The target is a CGGC domain-containing protein from Desulfatibacillum.

Target sequence: MEKIGIIRCEKNETTCPLVGCIKPIAGKAQAYKDYEDPQLMGVFTCRCPGDNVVELAGIMKKKGIEFIHFPTCLFSTKTEDGWASEPGGFCGKLPELMKAVHEATGLPVVAGTGHLPKGHIVEVVK

Starting minibinder sequence: GDDDDDDLYQVFFFVYNPKGKVLMAFSFRASKDDVKESARERLQNFAKNSKDDDDMREALSEIADGATITVEVFDSDGDIVATYEFDLSS

Predicted structure:
């Protein structure tokens, strides 16, 4: 059983309750396809530009979270043709945040949740 | 460093359908006294602001007959200091 946490961005926290990020967990789809039995253990909000992200990662580790995901919308955007990696998402610091979280916890950090762009290869920092 | 004077805590919410399936999750800084009302208001706003989202419409249909909300309240050290459970249709 994989214990999963999500660090979402404050920029859409009042408009998005992460339905698209959560729905594929039960189906072992999208960024979760290689897990045996993924369980969502927590969701926390990064406050831009991300000064709190290491503290959040520490909380997640204390909860027993084993894999930390950042939502797809941080690096992709919804278009008329579906989700696309061009011109990117609404987080310009995602690689830095992922590295900081991994260095602080030793945990694998995954770029993606649901709605992955077609053909997208999920990036993992481990 | 971390002071008990803070009126706001990091609060985490899971929303479950009647079968126990988690459909939504969100977190906010909130006072302990406002947790239930804040959860109701935020769900109403999500529903209002996301009517054209197919995933959101499906999730709302799964909780139309009721939802359970669980809440965890964290202090500044990351420890859980309170938990709550309540139903939206009750």
């Amino acid at each position: 059983m994989e214990k999963i946490g999500i660090i979402r961005c404050e920029k859409n926290e009042t408009t998005c309750p992460l339905v698209g990020c959560i729905k594929p967990i039960a189906g072992k789809a999208q960024a979760y396809k290689d897990y045996e039995d993924p369980q969502l253990m927590g969701v926390f909000t990064c406050r831009c530009p991300g000064d709190n992200v290491v503290e959040l990662a520490g909380i997640m580790k204390k909860k027993g979270i084993e894999f930390i995901h950042f939502p797809t919308c941080l690096f992709s955007t919804k278009t008329e043709d579906g989700w696309a990696s061009e011109p990117g998402g609404f987080c310009g610091k995602l690689p830095e945040l992922m590295k900081a979280v991994h260095e602080a916890t030793g945990l694998p950090v995954v770029a993606g949740t649901g709605h992955l762009p077609k053909g997208h290869i999920v990036e993992v920092v481990k | 460093g971390d002071d008990d004077d803070d009126d706001l805590y990091q609060v985490f919410f899971f929303v479950y359908n009647p079968k126990g399936k988690v459909l939504m999750a969100f977190s906010f800084r909130a006072s302990k006294d406002d947790v239930k009302e804040s959860a109701r208001e935020r769900l109403q706003n999500f529903a209002k602001n996301s009517k054209d989202d197919d995933d959101m419409r499906e999730a709302l249909s799964e909780i139309a007959d009721g939802a359970t909300i669980t809440v965890e309240v964290f202090d500044s050290d990351g420890d859980i200091v309170a938990t709550y459970e309540f139903d939206l249709s009750s």

All structures and binding outcomes here are predictions from modeled interfaces, not measurements.

The first variant carried V22W and L23M and ranked far worse than its parent, the starting design. Binder Val22, in a loop, and Leu23, on the second strand, had both grazed target Ile22, with Leu23 also reaching Val19. The variant could not be placed reliably on the target, so its new contacts were unknown.

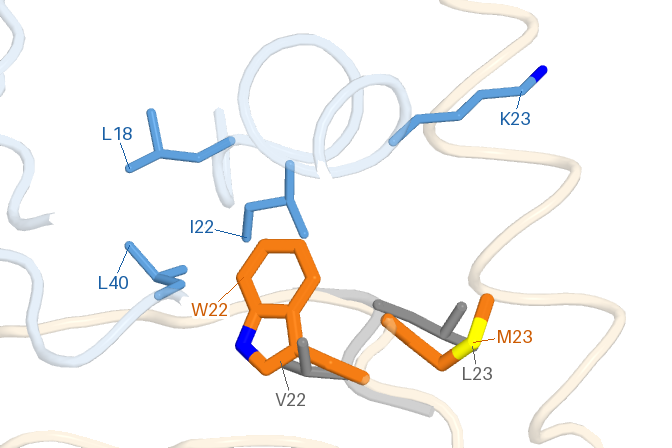
V22W and L23M overlaid on the parent's pose, with old side chains gray, new ones orange, and target Leu18, Ile22, Lys23 and Leu40 blue. In every panel, a dashed line is a polar contact in that particular model; the text follows the consensus of the predictions, so the two can differ.

Q10E with S89N had a positive predicted effect, and this variant became the parent. On the binder's first strand, Glu10 rested against target Phe44 as glutamine had, adding a negative charge to a similar shape. Position 89 had no lasting target contact in either form, so the contacts did not explain the gain.

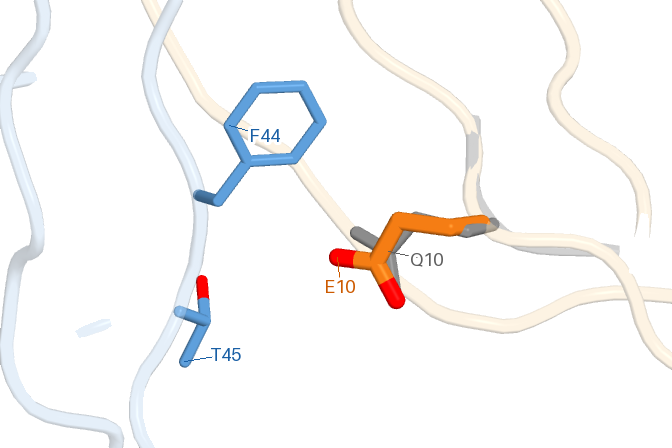
Q10E beside target Phe44 and Thr45.

The pair F14W and L23F ranked worse and was dropped. Binder Phe14, on the first strand, had lain against target Leu40 and Met41, and tryptophan added Gly42. Binder position 23 still only brushed target Val19 and Ile22. The backbone hydrogen bond between binder Ala25 and target Pro17 disappeared, suggesting that one or both larger rings displaced the second strand.

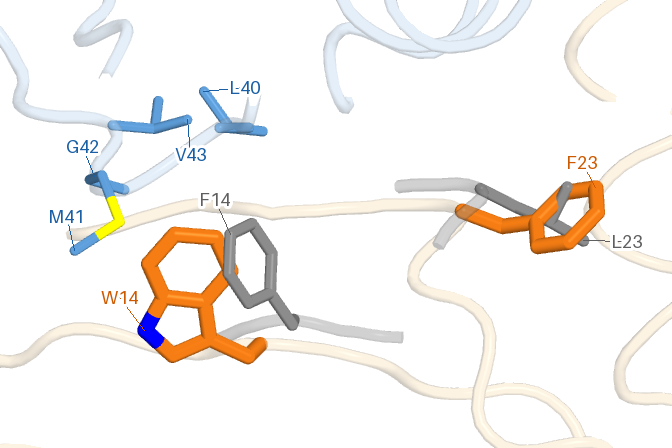
F14W and L23F with target Leu40, Met41, Gly42 and Val43.

N45G and F46R, both in the binder's first helix, were predicted to destabilize the complex greatly. Asn45 had only skimmed target Thr14, whereas Phe46 had covered the target loop from Thr14 to Pro17. No dependable binding arrangement emerged. Glycine can weaken a helix, and arginine put a charge where a nonpolar ring had been, so either could have contributed.

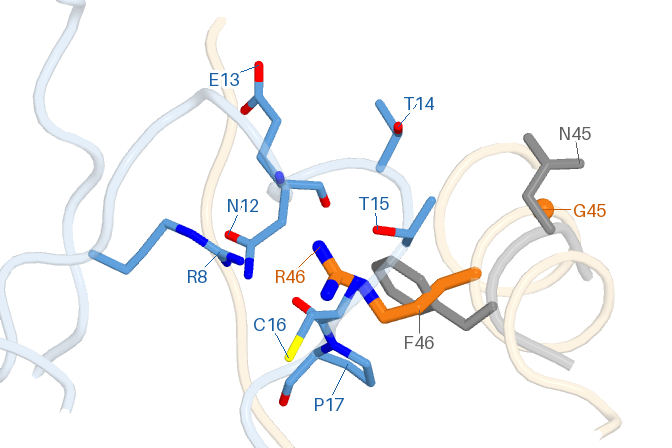
N45G and F46R overlaid on the parent's pose, near target Arg8 and Asn12 through Pro17.

For M24L with R42H, the predicted effect was strongly negative. Binder Met24, on the second strand, had touched target Pro17, and binder Arg42, in the first helix, had formed a salt bridge with target Glu13. The variant's placement was too uncertain to show new contacts. Histidine is shorter than arginine and mostly neutral, making it an unlikely substitute in that bridge, but the mutations were not tested separately.

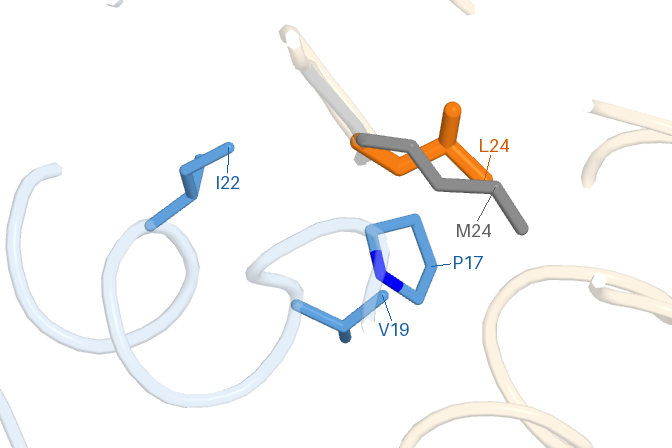
M24L near target Pro17, Val19 and Ile22.

Combining F46I and A59I gave a variant that ranked far worse. Binder Ile46 kept only Pro17 of the target loop, while Ile59, in the binder's second helix, met target Val19 as alanine had. The binder lost Ala25's backbone bond to Pro17, Asp55's hydrogen bond to target His115 and Glu58's salt bridge to target Lys23. Its Arg42 also approached the like-charged target Arg47. Such scattered changes suggested a shift in how the binder sat.

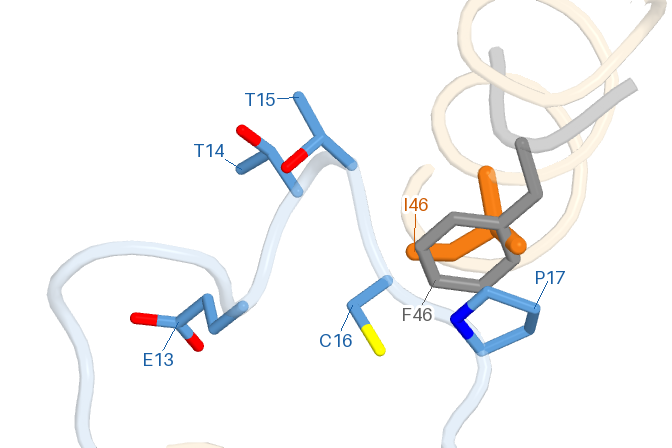
F46I against the target loop from Glu13 to Pro17.

E58Y and F74L together left the ranking about the same, and the parent was kept. In the binder's second helix, Tyr58 lay along target Lys23 in place of the salt bridge. On the third strand, Phe74 had contacted target Phe44, Ile59 and Lys63, whereas leucine only just reached Phe44. Binder Asp55 gained contact with target Val19, so gains and losses may have offset each other.

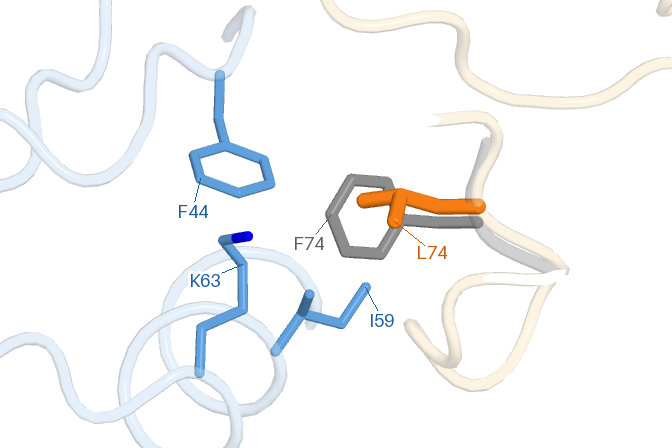
F74L with target Phe44, Ile59 and Lys63.

F46V alone was predicted to stabilize the complex greatly and was carried forward. Valine retained only target Pro17 from the ring's former contacts. Elsewhere, binder Glu10 reached target Ile59, though it also neared the like-charged Glu55, and binder Phe14 reached target Gly42. Binder Phe12, Asn49 and Asp55 lost their respective links to target Val43, Thr15 and Lys23. The smaller side chain may have let the first strand settle better, although the contacts did not clearly account for so large a gain.

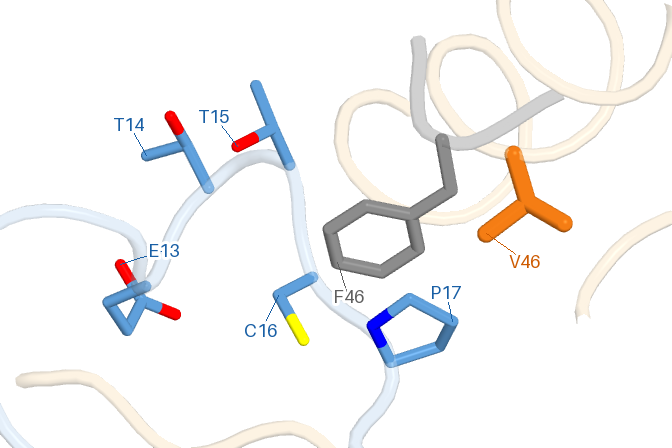
F46V beside target residues Glu13 through Pro17.

A variant with F14A and G78W ranked far worse than this new parent. Binder Phe14 had spanned target Leu40 through Val43, and alanine held none of those contacts. In a binder loop, Gly78 had lightly touched target Ile59 and Lys62, while tryptophan leaned on Glu55 and Ile59. Binder Phe12 gained target Met41 and Val43, but binder Glu10 lost target Leu56 and Ile59. Removing the Phe14 ring was a plausible cause, though tryptophan may have contributed.

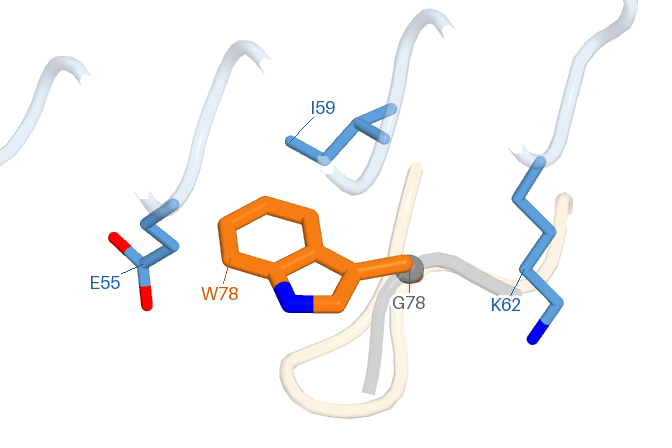
G78W near target Glu55, Ile59 and Lys62.

F26L with A47L ranked better, and both mutations joined the parent. On the binder's second strand, Phe26 had contacted target Glu13, Cys16 and Pro17, of which leucine kept Pro17. Position 47, in the first helix, made no consistent target contact before or after. Binder Val46 gained target Thr14 and Cys16, and binder Asp55 recovered its salt bridge to target Lys23. Binder Arg29 left the like-charged target Arg47, while binder Arg42 lost its bridge to Glu13. The pair may have reseated the helix against the target loop.

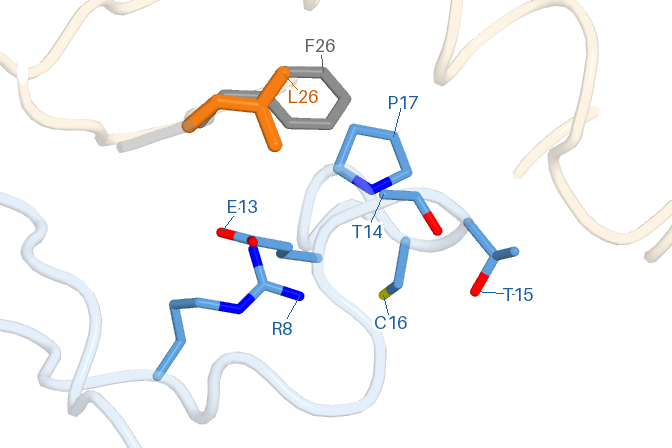
F26L with target Arg8 and the loop from Glu13 to Pro17.

The predicted effect of S76K was roughly neutral, so it was not retained. Neither serine nor lysine at this binder loop position engaged the target steadily, which probably left the added charge without a partner.

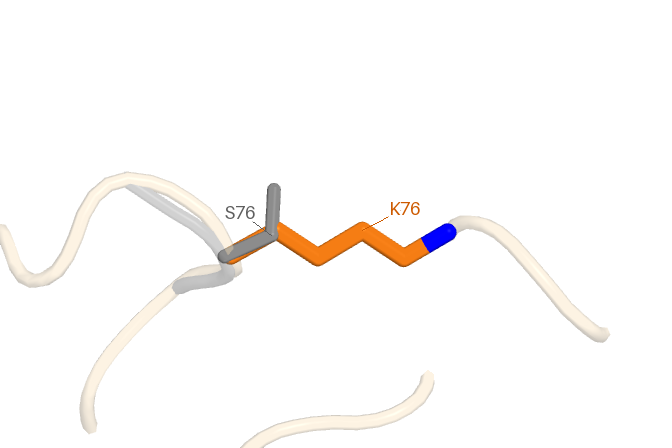
S76K, with no target residue close enough to be drawn.

F12V was predicted to destabilize the complex. From the binder's first strand, Phe12 had reached target Gly42, Phe44 and Lys63, whereas valine touched Val43 and Phe44. Valine suits a strand, but it was probably too short to replace a ring that bridged the target's strand and neighboring helix.

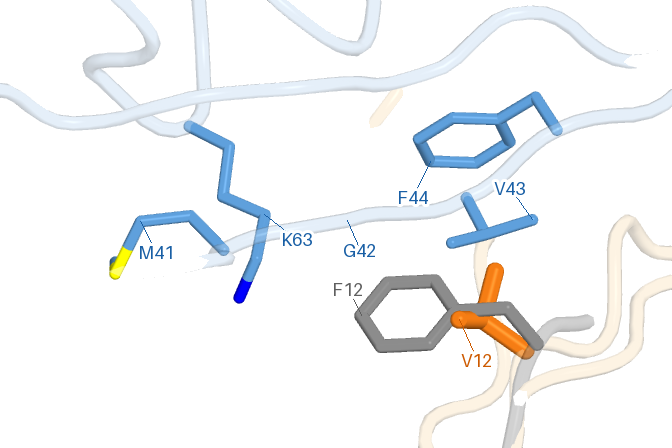
F12V beside target Met41 through Phe44 and Lys63.

With N45T, the ranking was essentially unchanged and the parent stayed. Threonine, like asparagine, only grazed target Thr14, consistent with a peripheral role for this helix position. Elsewhere, binder Asp55 traded its bridge to target Lys23 for contact with Val19, and binder Phe14 and Met24 lost target Val43 and Val19, respectively.

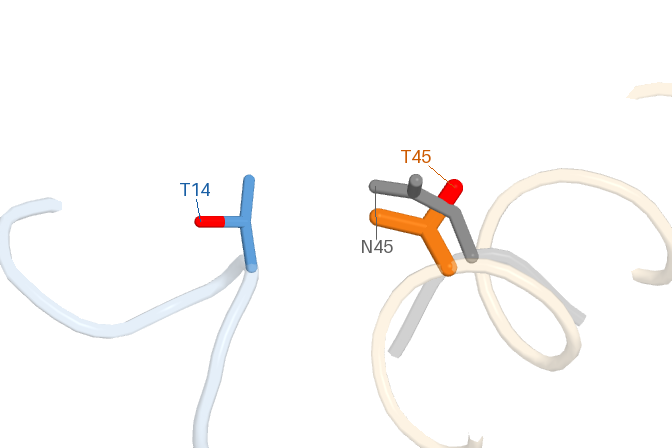
N45T next to target Thr14.

E72V, on the binder's third strand, had a negative predicted effect. Glu72 had formed a salt bridge with target Lys63, and the short, uncharged valine found no lasting partner. The other contact changes largely resembled those tolerated with N45T, pointing to the missing Lys63 bridge as the likely cost.

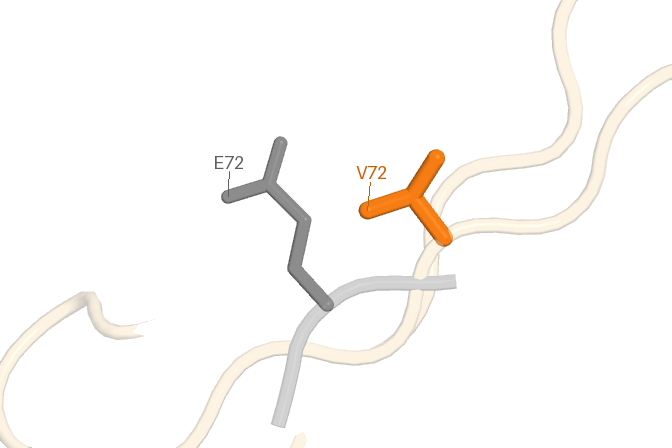
E72V with the parent overlaid on the variant's pose and no target residue close enough to be drawn.

Pairing F12V with N49A produced a variant that ranked far worse than the parent. Binder Val12 held only target Phe44, giving up Gly42 and Lys63. In the first helix, Ala49 sat against target Thr15, where asparagine had skimmed Thr14 and Thr15. Binder Val46 lost target Cys16, and a new salt bridge from binder Asp53 to target Lys78 apparently did not compensate. The drop exceeded that of F12V alone, suggesting that N49A added a cost in this combination.

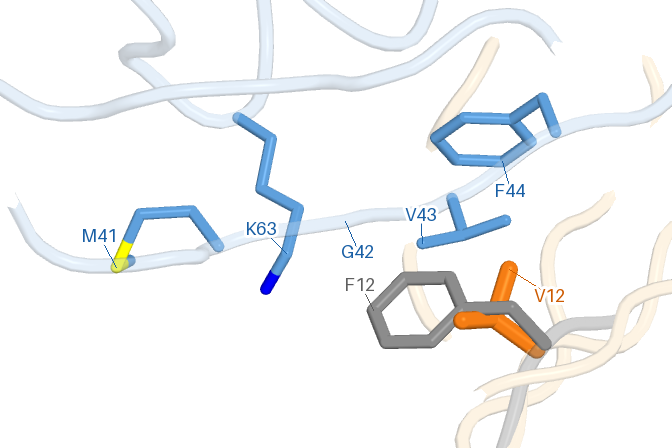
F12V with target Met41, Gly42, Val43, Phe44 and Lys63.

A59V ranked worse. Both side chains contacted target Val19 from the binder's second helix, but binder Asp55 exchanged its bridge to target Lys23 for contact with Val19, and binder Phe14 lost target Val43. N45T had tolerated those shifts, so valine's extra bulk or weaker helix preference was a likelier explanation. Either would also fit the earlier result for the variant containing A59I.

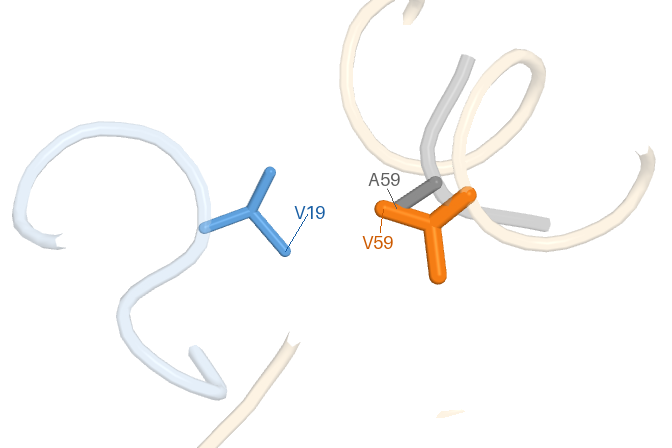
A59V against target Val19.

Together, L23M and A25L were predicted to destabilize the complex severely. Binder Met23 brushed target Val19 but no longer Ile22. Binder Leu25 preserved the backbone bond to target Pro17 and the contact with Val43, and added Leu18. However, binder Glu10 left target Phe44, Leu56 and Ile59 for a salt bridge with Arg47, which the like-charged binder Arg29 also approached. Added bulk at position 25 may have tilted the sheet, though neither mutation was isolated.

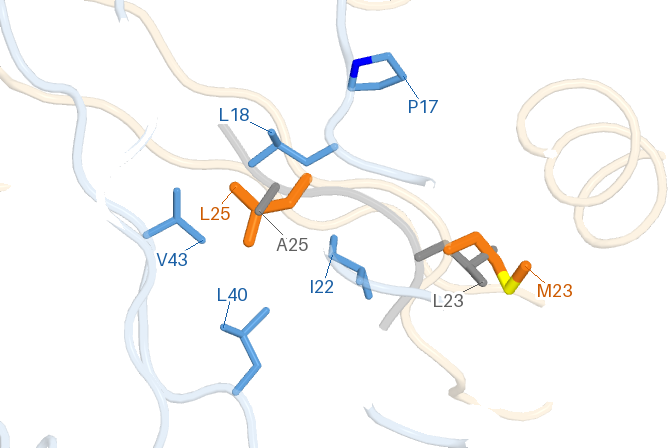
A25L and L23M among target Pro17, Leu18, Ile22, Leu40 and Val43.

For G78H, the predicted effect was negative. Histidine lay against target Gly58 and Ile59, where glycine had only grazed Ile59 and Lys62, and binder Phe14 lost target Val43. As in the variant containing G78W, more contact here accompanied a poorer ranking, perhaps because this binder loop benefits from glycine's small size or backbone freedom.

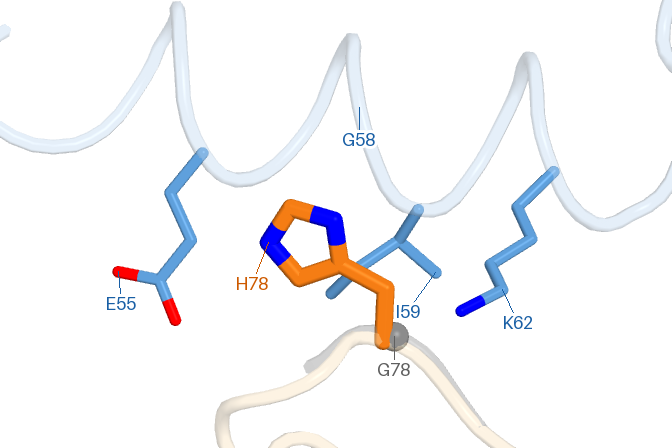
G78H near target Glu55, Gly58, Ile59 and Lys62.

The best design carried Q10E, F26L, F46V, A47L and S89N. It ranked far better than the starting design, and its interface was modeled with confidence.

Final sequence: GDDDDDDLYEVFFFVYNPKGKVLMALSFRASKDDVKESARERLQNVLKNSKDDDDMREALSEIADGATITVEVFDSDGDIVATYEFDLNS

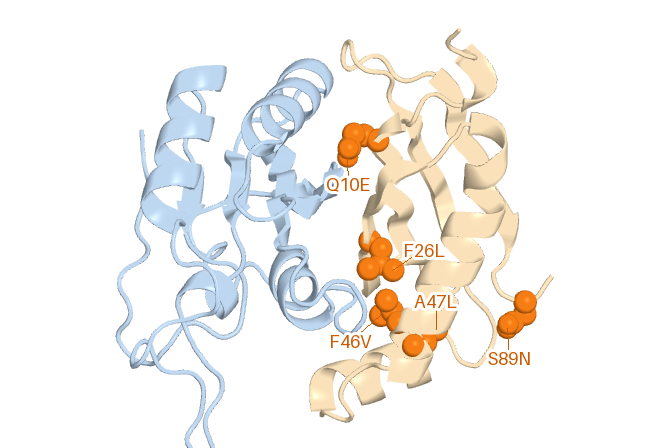
The whole final complex, with the target pale blue, the binder pale orange and side chains that differ from the start as orange spheres.

Overall, the predictions favored a binder that covered target Leu40 through Phe44 with phenylalanines at positions 12 and 14, alongside Glu10. On the second strand, the small Ala25 made a backbone hydrogen bond to target Pro17, and Ser27 hydrogen-bonded to target Thr45. Around Pro17, the favored binder side chains were nonpolar and nonaromatic: Met24, Leu26, Met56 and especially Val46, the only substitution to improve the ranking on its own.

Acidic binder residues met the target's lysines, with Glu72 at Lys63, Asp79 at Lys62, and Asp55 and Glu58 at Lys23. Of these, Glu72 had the clearest support, since the Lys23 bridges were each lost in a variant that ranked about the same. The predictions disfavored shrinking binder Phe12, replacing Glu72 with valine, or enlarging Ala59 or Gly78. On the weaker evidence of paired mutations, they also argued against changing Phe14, adding bulk at Ala25 or placing arginine at position 46.